# Side-chain recognition between a minibinder and a DUF3717 protein

The target is a DUF3717 domain-containing protein from Pseudomonadota.

Target sequence: GGLTRQQIHVTDLEAAINWWRERRPSPDNISAAPEVRALAEPYALLALSRATLLDVTTLKPLALDAWLAWYATLPDSPCIAI

Starting minibinder: SSSEELLENDAVIVEILKTVYKEARKQGISKEEIKKILIKVLRLIRGPLSEEEAEEFVDNVIKKAEEEQ

Co-folded model of the target and the binder:
Amino acid sequence: GGLTRQQIHVTDLEAAINWWRERRPSPDNISAAPEVRALAEPYALLALSRATLLDVTTLKPLALDAWLAWYATLPDSPCIAI
Amino acid sequence: SSSEELLENDAVIVEILKTVYKEARKQGISKEEIKKILIKVLRLIRGPLSEEEAEEFVDNVIKKAEEEQ
Repeated sequence: GGLTRQQIHVTDLEAAINWWRERRPSPDNISAAPEVRALAEPYALLALSRATLLDVTTLKPLALDAWLAWYATLPDSPCIAI
Repeated sequence: SSSEELLENDAVIVEILKTVYKEARKQGISKEEIKKILIKVLRLIRGPLSEEEAEEFVDNVIKKAEEEQ
């Protein structure tokens, strides 16, 4: 993974997006939750570049908070530097 | 159509997808490849959409992005 460089693997980013989408389902089934929207931008750019790793320091504040909330749910998650 | 309702109700997602499209075109990526990426992103964000709804949504986003260039 990306533990040694504070990097986010694309599959973990997908998991975070799925987790938030299920926690905050759209009441009209149309609008996306703020956390989902905040993570969607870096995910799309990562997919575009065909890279598998994203530097956590490039996340905007809401995206970082959304990522950390999901990451903290993982057993033994190493949340070392922010 | 339902894709038009989606566009009206989530301008932030539309702006994100438009920005990705424009950047990808600057990098020389084909429209067909970009469309596949945008559909994947949209379905991840919005959850279950029919193939037709997702494709129509993305086609409309691309149309808007091209009108702005």

Every structure and every effect on binding described here is computed rather than measured, and each outcome reflects how favorably a predicted interface is judged.

## The third helix and its surroundings

Trial 1 makes four mutations in the starting binder, which is the first reference: L6H, K40R, L44P and R46P. L6 rests on target I30, and K40 grazes target E14 and Y43. L44 packs against target E14, I17 and Y43 and hydrogen-bonds through its backbone to target R21. R46 lies against target I30 and bonds to its backbone.

The variant comes out far behind in the prediction. It has no reliable placement on the target, so its contacts cannot be read. The two prolines in the third helix are the likeliest cause, since proline lacks the amide hydrogen that a helical backbone uses.

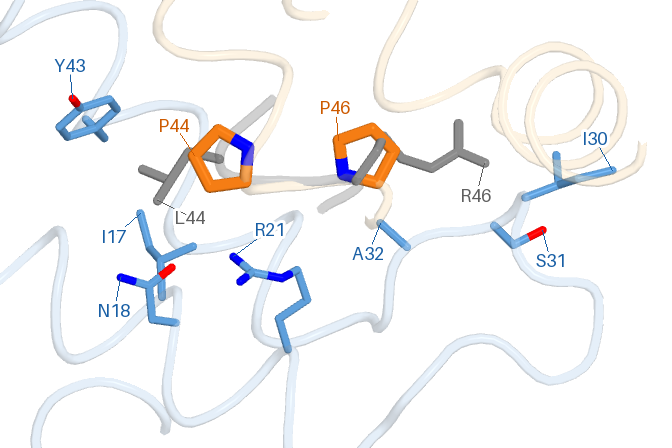
L44P and R46P, overlaid on the reference pose, with old side chains gray, new ones orange, and target I17, N18, R21, I30, S31, A32 and Y43 blue. Each close-up shows one of several predicted models, with close polar atoms joined by dashes; the text counts only contacts that most of the models share.

Trial 2 introduces N60L in the binder's fourth helix, where the asparagine has no lasting contact with the target. The prediction is essentially unchanged, and the reference stays. Leucine makes no steady contact either, so its added hydrophobic surface probably contributes nothing to the interface.

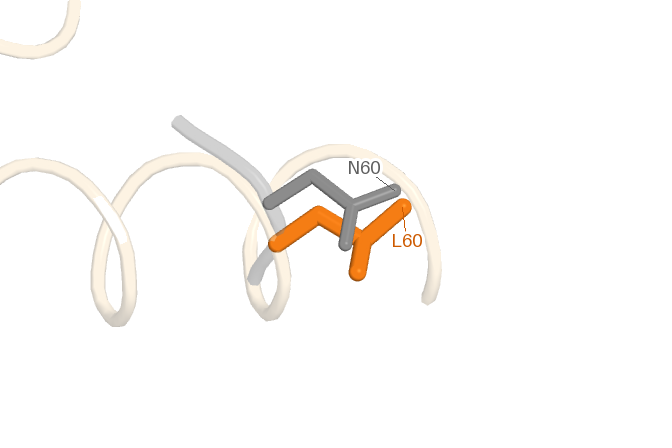
N60L, with no target residue near enough to be drawn.

Trial 3 pairs E5R with L44V. E5, in the first helix, only brushes target I30, while L44 sits against target E14, I17 and Y43. The pair scores above the reference and replaces it. R5 has no steady partner, and V44 keeps the leucine's contacts, including the backbone bond to target R21. A smaller hydrophobic side chain appears sufficient here, though the gain could also come from the charge reversal at position 5.

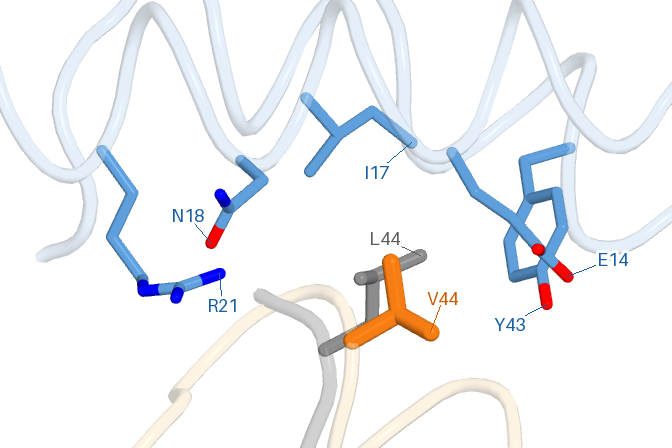
L44V beside target E14, I17, N18, R21 and Y43.

Trial 4 combines N9E, D10A, R46L and G47D. In the binder's first loop, N9 leans on target I30 and D10 hydrogen-bonds to the backbone of target A32. R46 bonds to the backbone of target I30, and G47, just past the third helix, lightly touches target R21.

This set is expected to hurt badly and is dropped. E9 gains a hydrogen bond to target S31, D47 forms a salt bridge with target R21, and L46 covers target I30, S31 and A32. However, A10 and L46 cannot make the side-chain bonds to the target's backbone. The new contacts seem not to repay that loss, although no single mutation can be blamed.

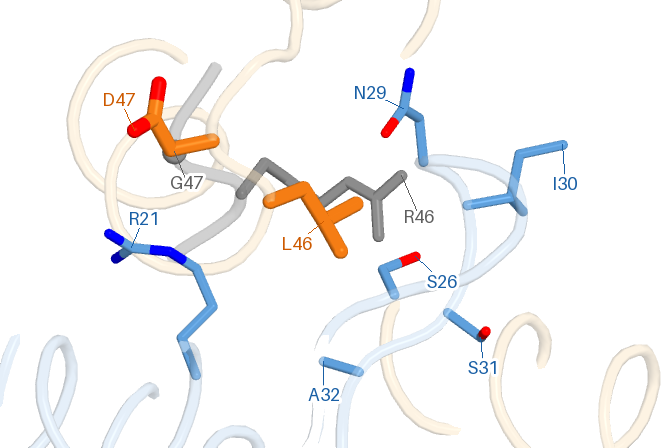
R46L and G47D with target R21, S26, N29, I30, S31 and A32.

Trial 5 shortens two isoleucines with I29V and I45V. Binder I29, in a loop, skims target L48 and R50, and I45 rests on target V36 and A40. The variant scores level with the reference and is not kept. V45 holds the same partners, while V29 loses a contact that was already marginal, which may be why so little changes.

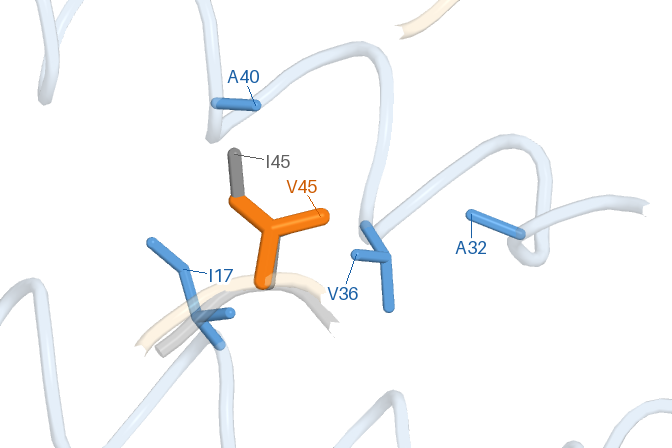
I45V with target I17, A32, V36 and A40.

Trial 6 tests R46K alone, where the arginine donates a hydrogen bond to the backbone of target I30. The prediction hardly moves, and arginine stays. Lysine makes the same bond, suggesting that either long, positively charged donor can serve.

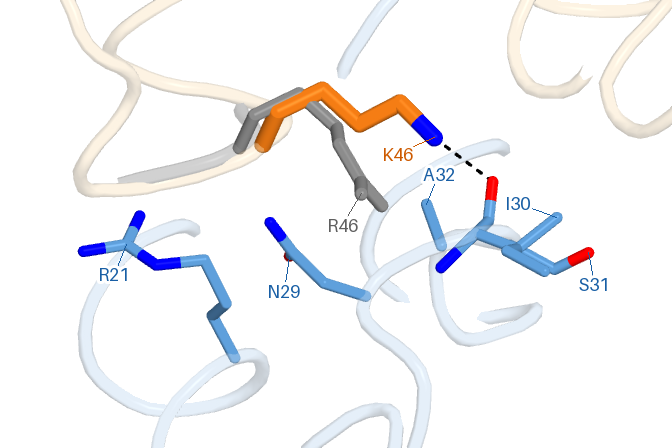
R46K near target R21, N29, I30, S31 and A32.

## The target helix from R37 to L48

Trial 7 places V12K and V20I in the binder's second helix. V12 lies against target R37, and V20 against target A44 and L48. Together the mutations score below the reference and are set aside. I20 keeps both partners, but K12 brings a positive charge next to target R37. Binder N9, D10 and I16 also lose their respective contacts with target I30, A32 and E41. Charge repulsion is a plausible cause, though the extra bulk at position 20 is not tested separately.

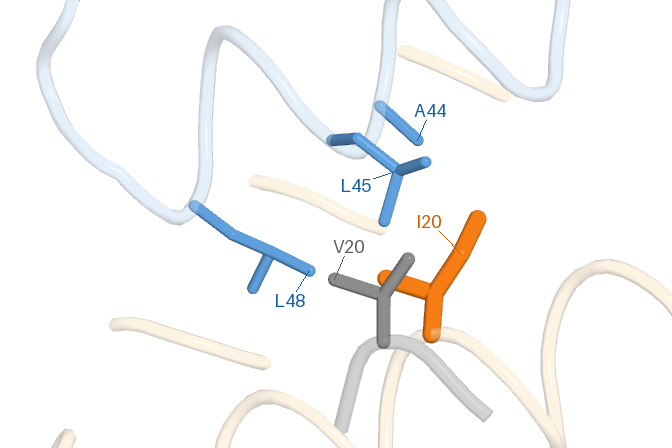
V20I facing target A44, L45 and L48.

Trial 8 brings together D10P, E23Q, A24L and E33Q. D10 bonds to the backbone of target A32, E23 and A24 both meet target L48, and E33 just reaches target R50. The variant falls far behind in the prediction and is discarded. No dependable pose emerges, so contacts cannot explain the result. Proline removes the carboxylate at position 10 and restricts the loop, which could matter, as could the other three changes.

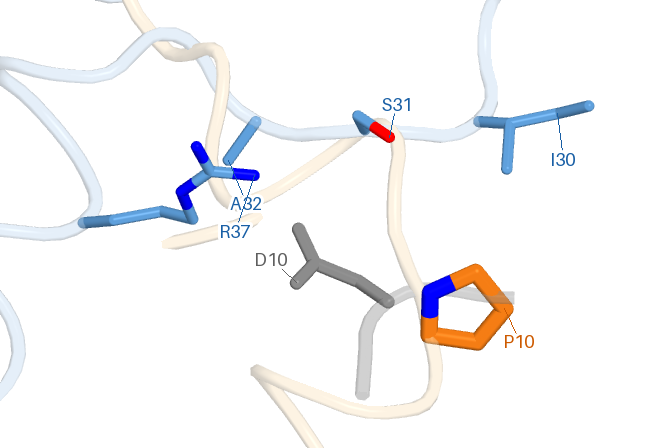
D10P, overlaid on the reference pose, with target I30, S31, A32 and R37.

Trial 9 makes V41A, trimming a third-helix residue that sits on target Y43 and A44. It is expected neither to help nor to hurt, and valine is retained. A41 packs only against target Y43, while binder I13 picks up target A32 and binder I16 picks up target A40. These gains may offset the lost packing.

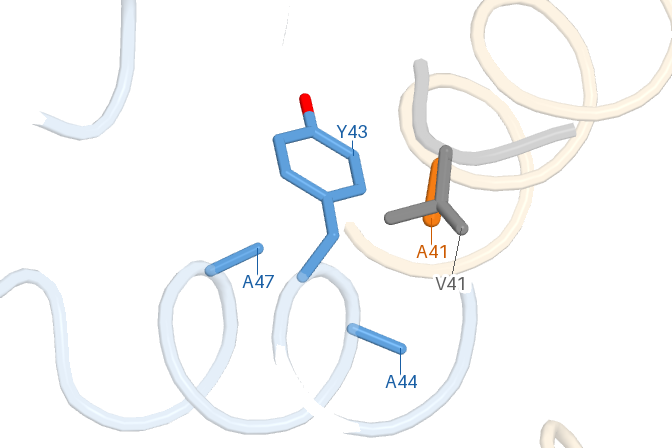
V41A beside target Y43, A44 and A47.

Trial 10 makes I29M in the loop between the binder's second and third helices, where isoleucine only grazes target L48 and R50. This mutation comes out ahead in the prediction and joins the reference. M29 now packs against target L48, as does binder I37. Binder I13 and I16 also gain target A32 and A40, but they did so with V41A to no net benefit. The likelier explanation is that the longer, unbranched methionine reaches a hydrophobic surface that isoleucine and valine do not cover.

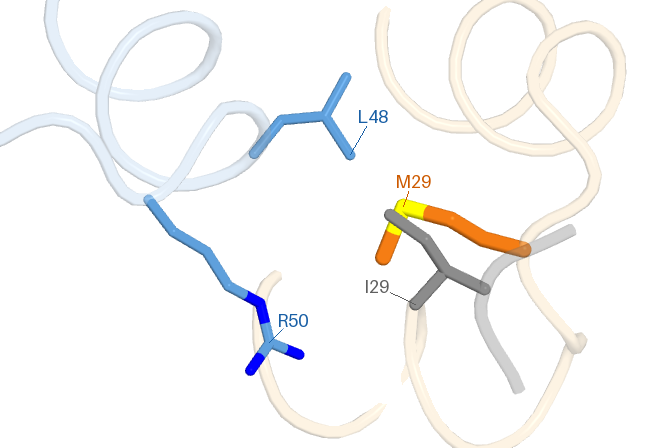
I29M with target L48 and R50.

## The target loop from N29 to A32 and the helical face beside it

Trial 11 tests N9L in the binder's first loop, where the asparagine by now touches target I30 only lightly. The variant scores above the reference and takes its place. Leucine's own contact is just as faint, but neighboring D10 gains a backbone-to-backbone hydrogen bond with target I30, while binder I13 leaves target A32. The benefit may be indirect, with leucine favoring a loop shape that aligns the two backbones.

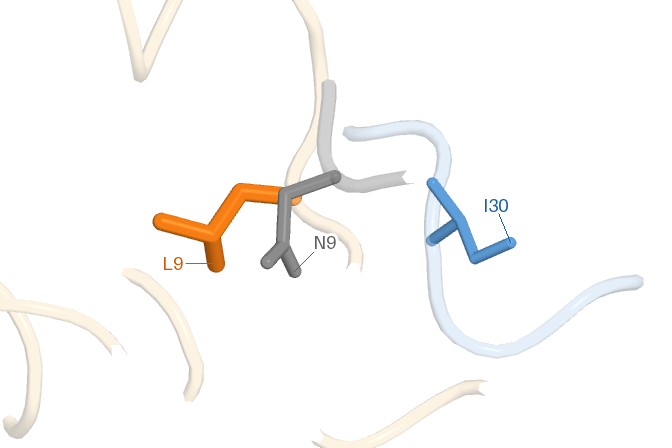
N9L next to target I30.

Trial 12 couples L38M with R46K. L38, in the third helix, has no steady target partner, and R46 now bonds to the backbone of target N29. The outcome is about even, so neither mutation is carried forward. M38 stays out of contact, K46 preserves the bond, and binder A24 loses its packing against target L48. Lysine and arginine again look interchangeable.

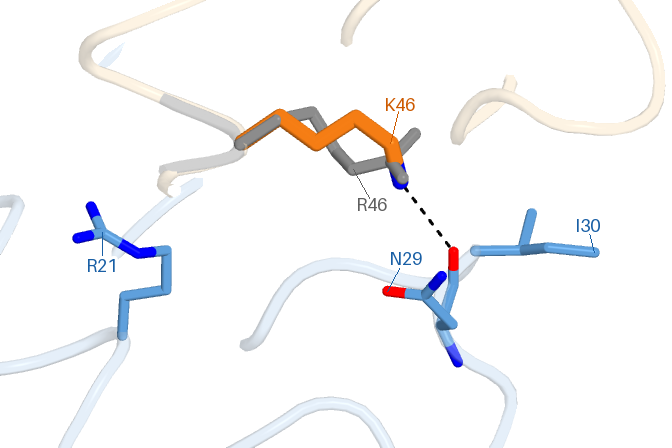
R46K with target R21, N29 and I30.

Trial 13 applies V12N, E23D, E33Y and I37E. V12 rests on target R37, E23 brushes target L48, E33 forms a salt bridge with target R50, and I37 covers target A47 and L48.

The combination is expected to hurt, and the reference stands. N12 still meets target R37, but D23 and Y33 make only glancing contacts, and E37 retains only target L48. The bridge to target R50 disappears, and binder D10 loses both its backbone bond to target I30 and a salt bridge with target R37. Losing ion pairs while placing a carboxylate against a hydrophobic patch probably accounts for the decline.

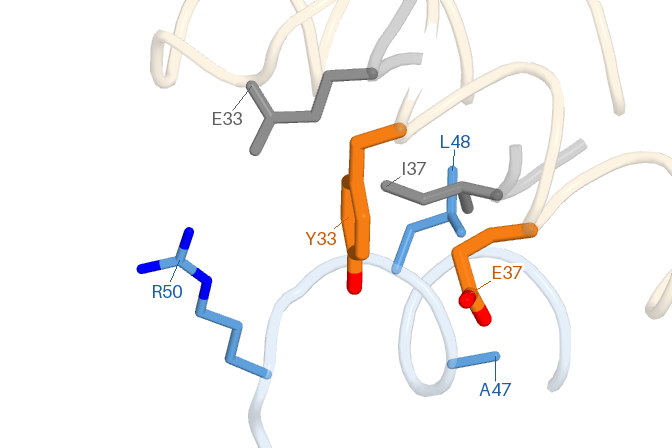
E33Y and I37E facing target A47, L48 and R50.

Trial 14 applies L7E, A24G, I45L and R46K. L7, in the first helix, has no lasting target contact. A24 lies against target L48, I45 against target A40, and R46 bonds to the backbone of target N29.

The variant comes out ahead in the prediction, and all four mutations enter the reference. L45 spans target I17 and A40, K46 keeps the backbone bond, and E7 and G24 lightly touch target I30 and L48, respectively. Binder K40 gains a salt bridge with target E14, while binder I13 loses target R37. Since R46K made little difference earlier, the wider reach of L45 and the new ion pair are reasonable explanations, but neither is isolated.

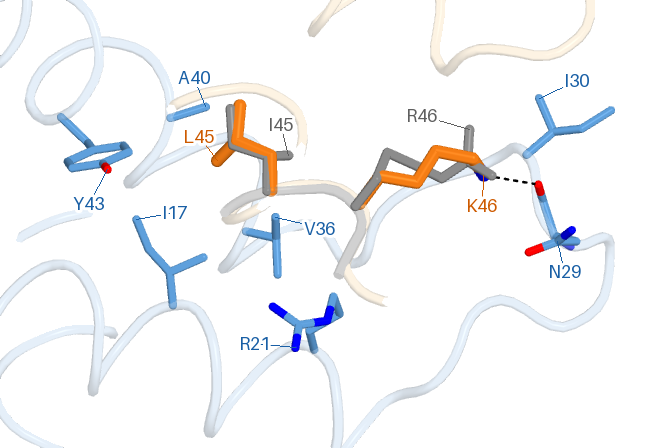
I45L and R46K among target I17, R21, N29, I30, V36, A40 and Y43.

Trial 15 combines I13L, L38M, K46R and V61A. I13 skims target A32, K46 bonds to the backbone of target N29, and neither L38 nor V61 has a steady target partner.

This variant scores far below the reference and is dropped. L13, M38 and A61 make no lasting contact, and R46 only grazes target R21. Binder R5 gains a salt bridge with target D28, but D10 loses its packing against target S31 and A32 and its bond to the A32 backbone. Arginine at 46 and methionine at 38 were tolerated before, so I13L or V61A may alter the binder's own packing and displace the loop, though the combination itself could be responsible.

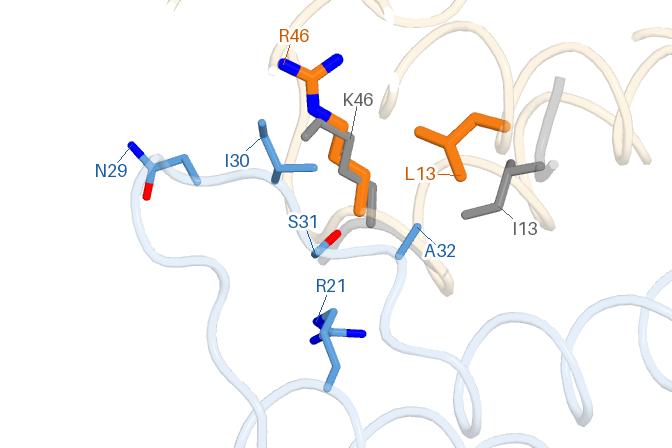
K46R and I13L with target R21, N29, I30, S31 and A32.

Trial 16 pairs D10S with G24V. D10 bonds to the backbones of target I30 and A32, packs against target S31, A32 and R37, and forms a salt bridge with that arginine. G24 scarcely reaches target L48.

The pair is expected to hurt greatly and is not adopted. V24 packs against target L48, as do binder I34 and L38, while E23 loses that contact. S10 keeps only a faint touch on target I30. The short, neutral serine probably cannot replace aspartate's network, although valine may also shift how the helices sit.

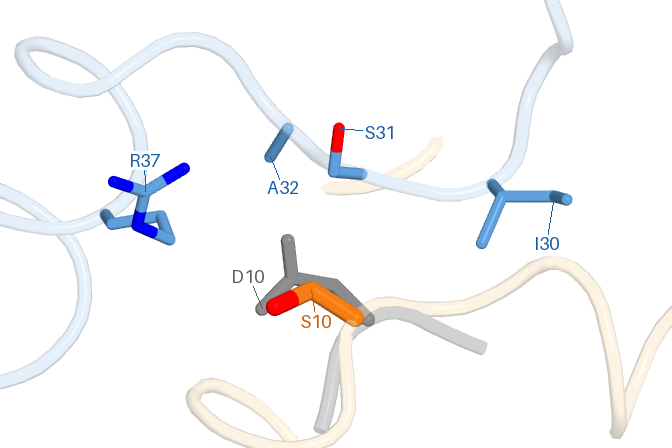
D10S with target I30, S31, A32 and R37.

## The interface as a whole

The best design is the reference set in trial 14, which carries E5R, L7E, N9L, A24G, I29M, L44V, I45L and R46K. It comes out far ahead of the starting binder in the prediction, with a confidently modelled interface.

Final sequence: SSSERLEELDAVIVEILKTVYKEGRKQGMSKEEIKKILIKVLRVLKGPLSEEEAEEFVDNVIKKAEEEQ

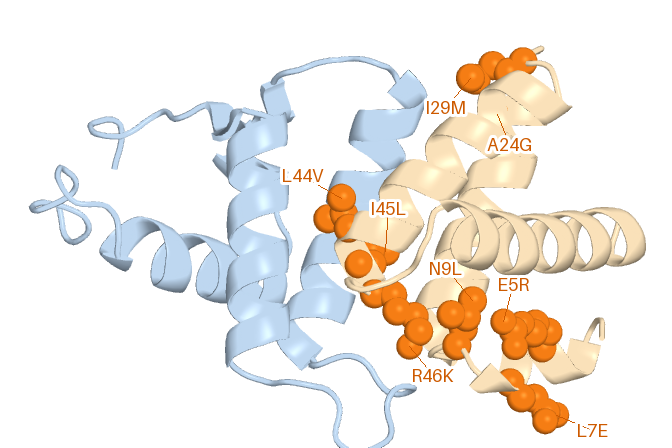
The final complex, with the target pale blue, the binder pale orange and the side chains that differ from the start as orange spheres.

At the target's loop, the predictions favor polar groups that engage the backbone. Aspartate at binder position 10 does this while pairing with target R37, and leucine is preferred to asparagine beside it at 9. Every variant that replaces D10 falls far behind, although each also carries other mutations. Position 46 suits a long, positive hydrogen-bond donor, either lysine or arginine.

Along the target's helices, the predictions favor hydrophobic side chains. Binder V44 and L45 share target I17, V12 and I16 rest on target R37 and A40, and V41 meets target Y43, where alanine is also tolerated. Binder V20, M29 and I37 gather around target L48, with methionine supported by a single-mutation trial. Binder E33 and K40 add complementary charges opposite target R50 and E14.

The changes to avoid are inferred from combined mutations: proline in the third helix, positive charge beside target R37, a carboxylate replacing binder I37 against target A47 and L48, and substitutions that pull binder D10 away from the target's loop. In these predictions, extra contacts elsewhere do not rescue a design that loses that hold.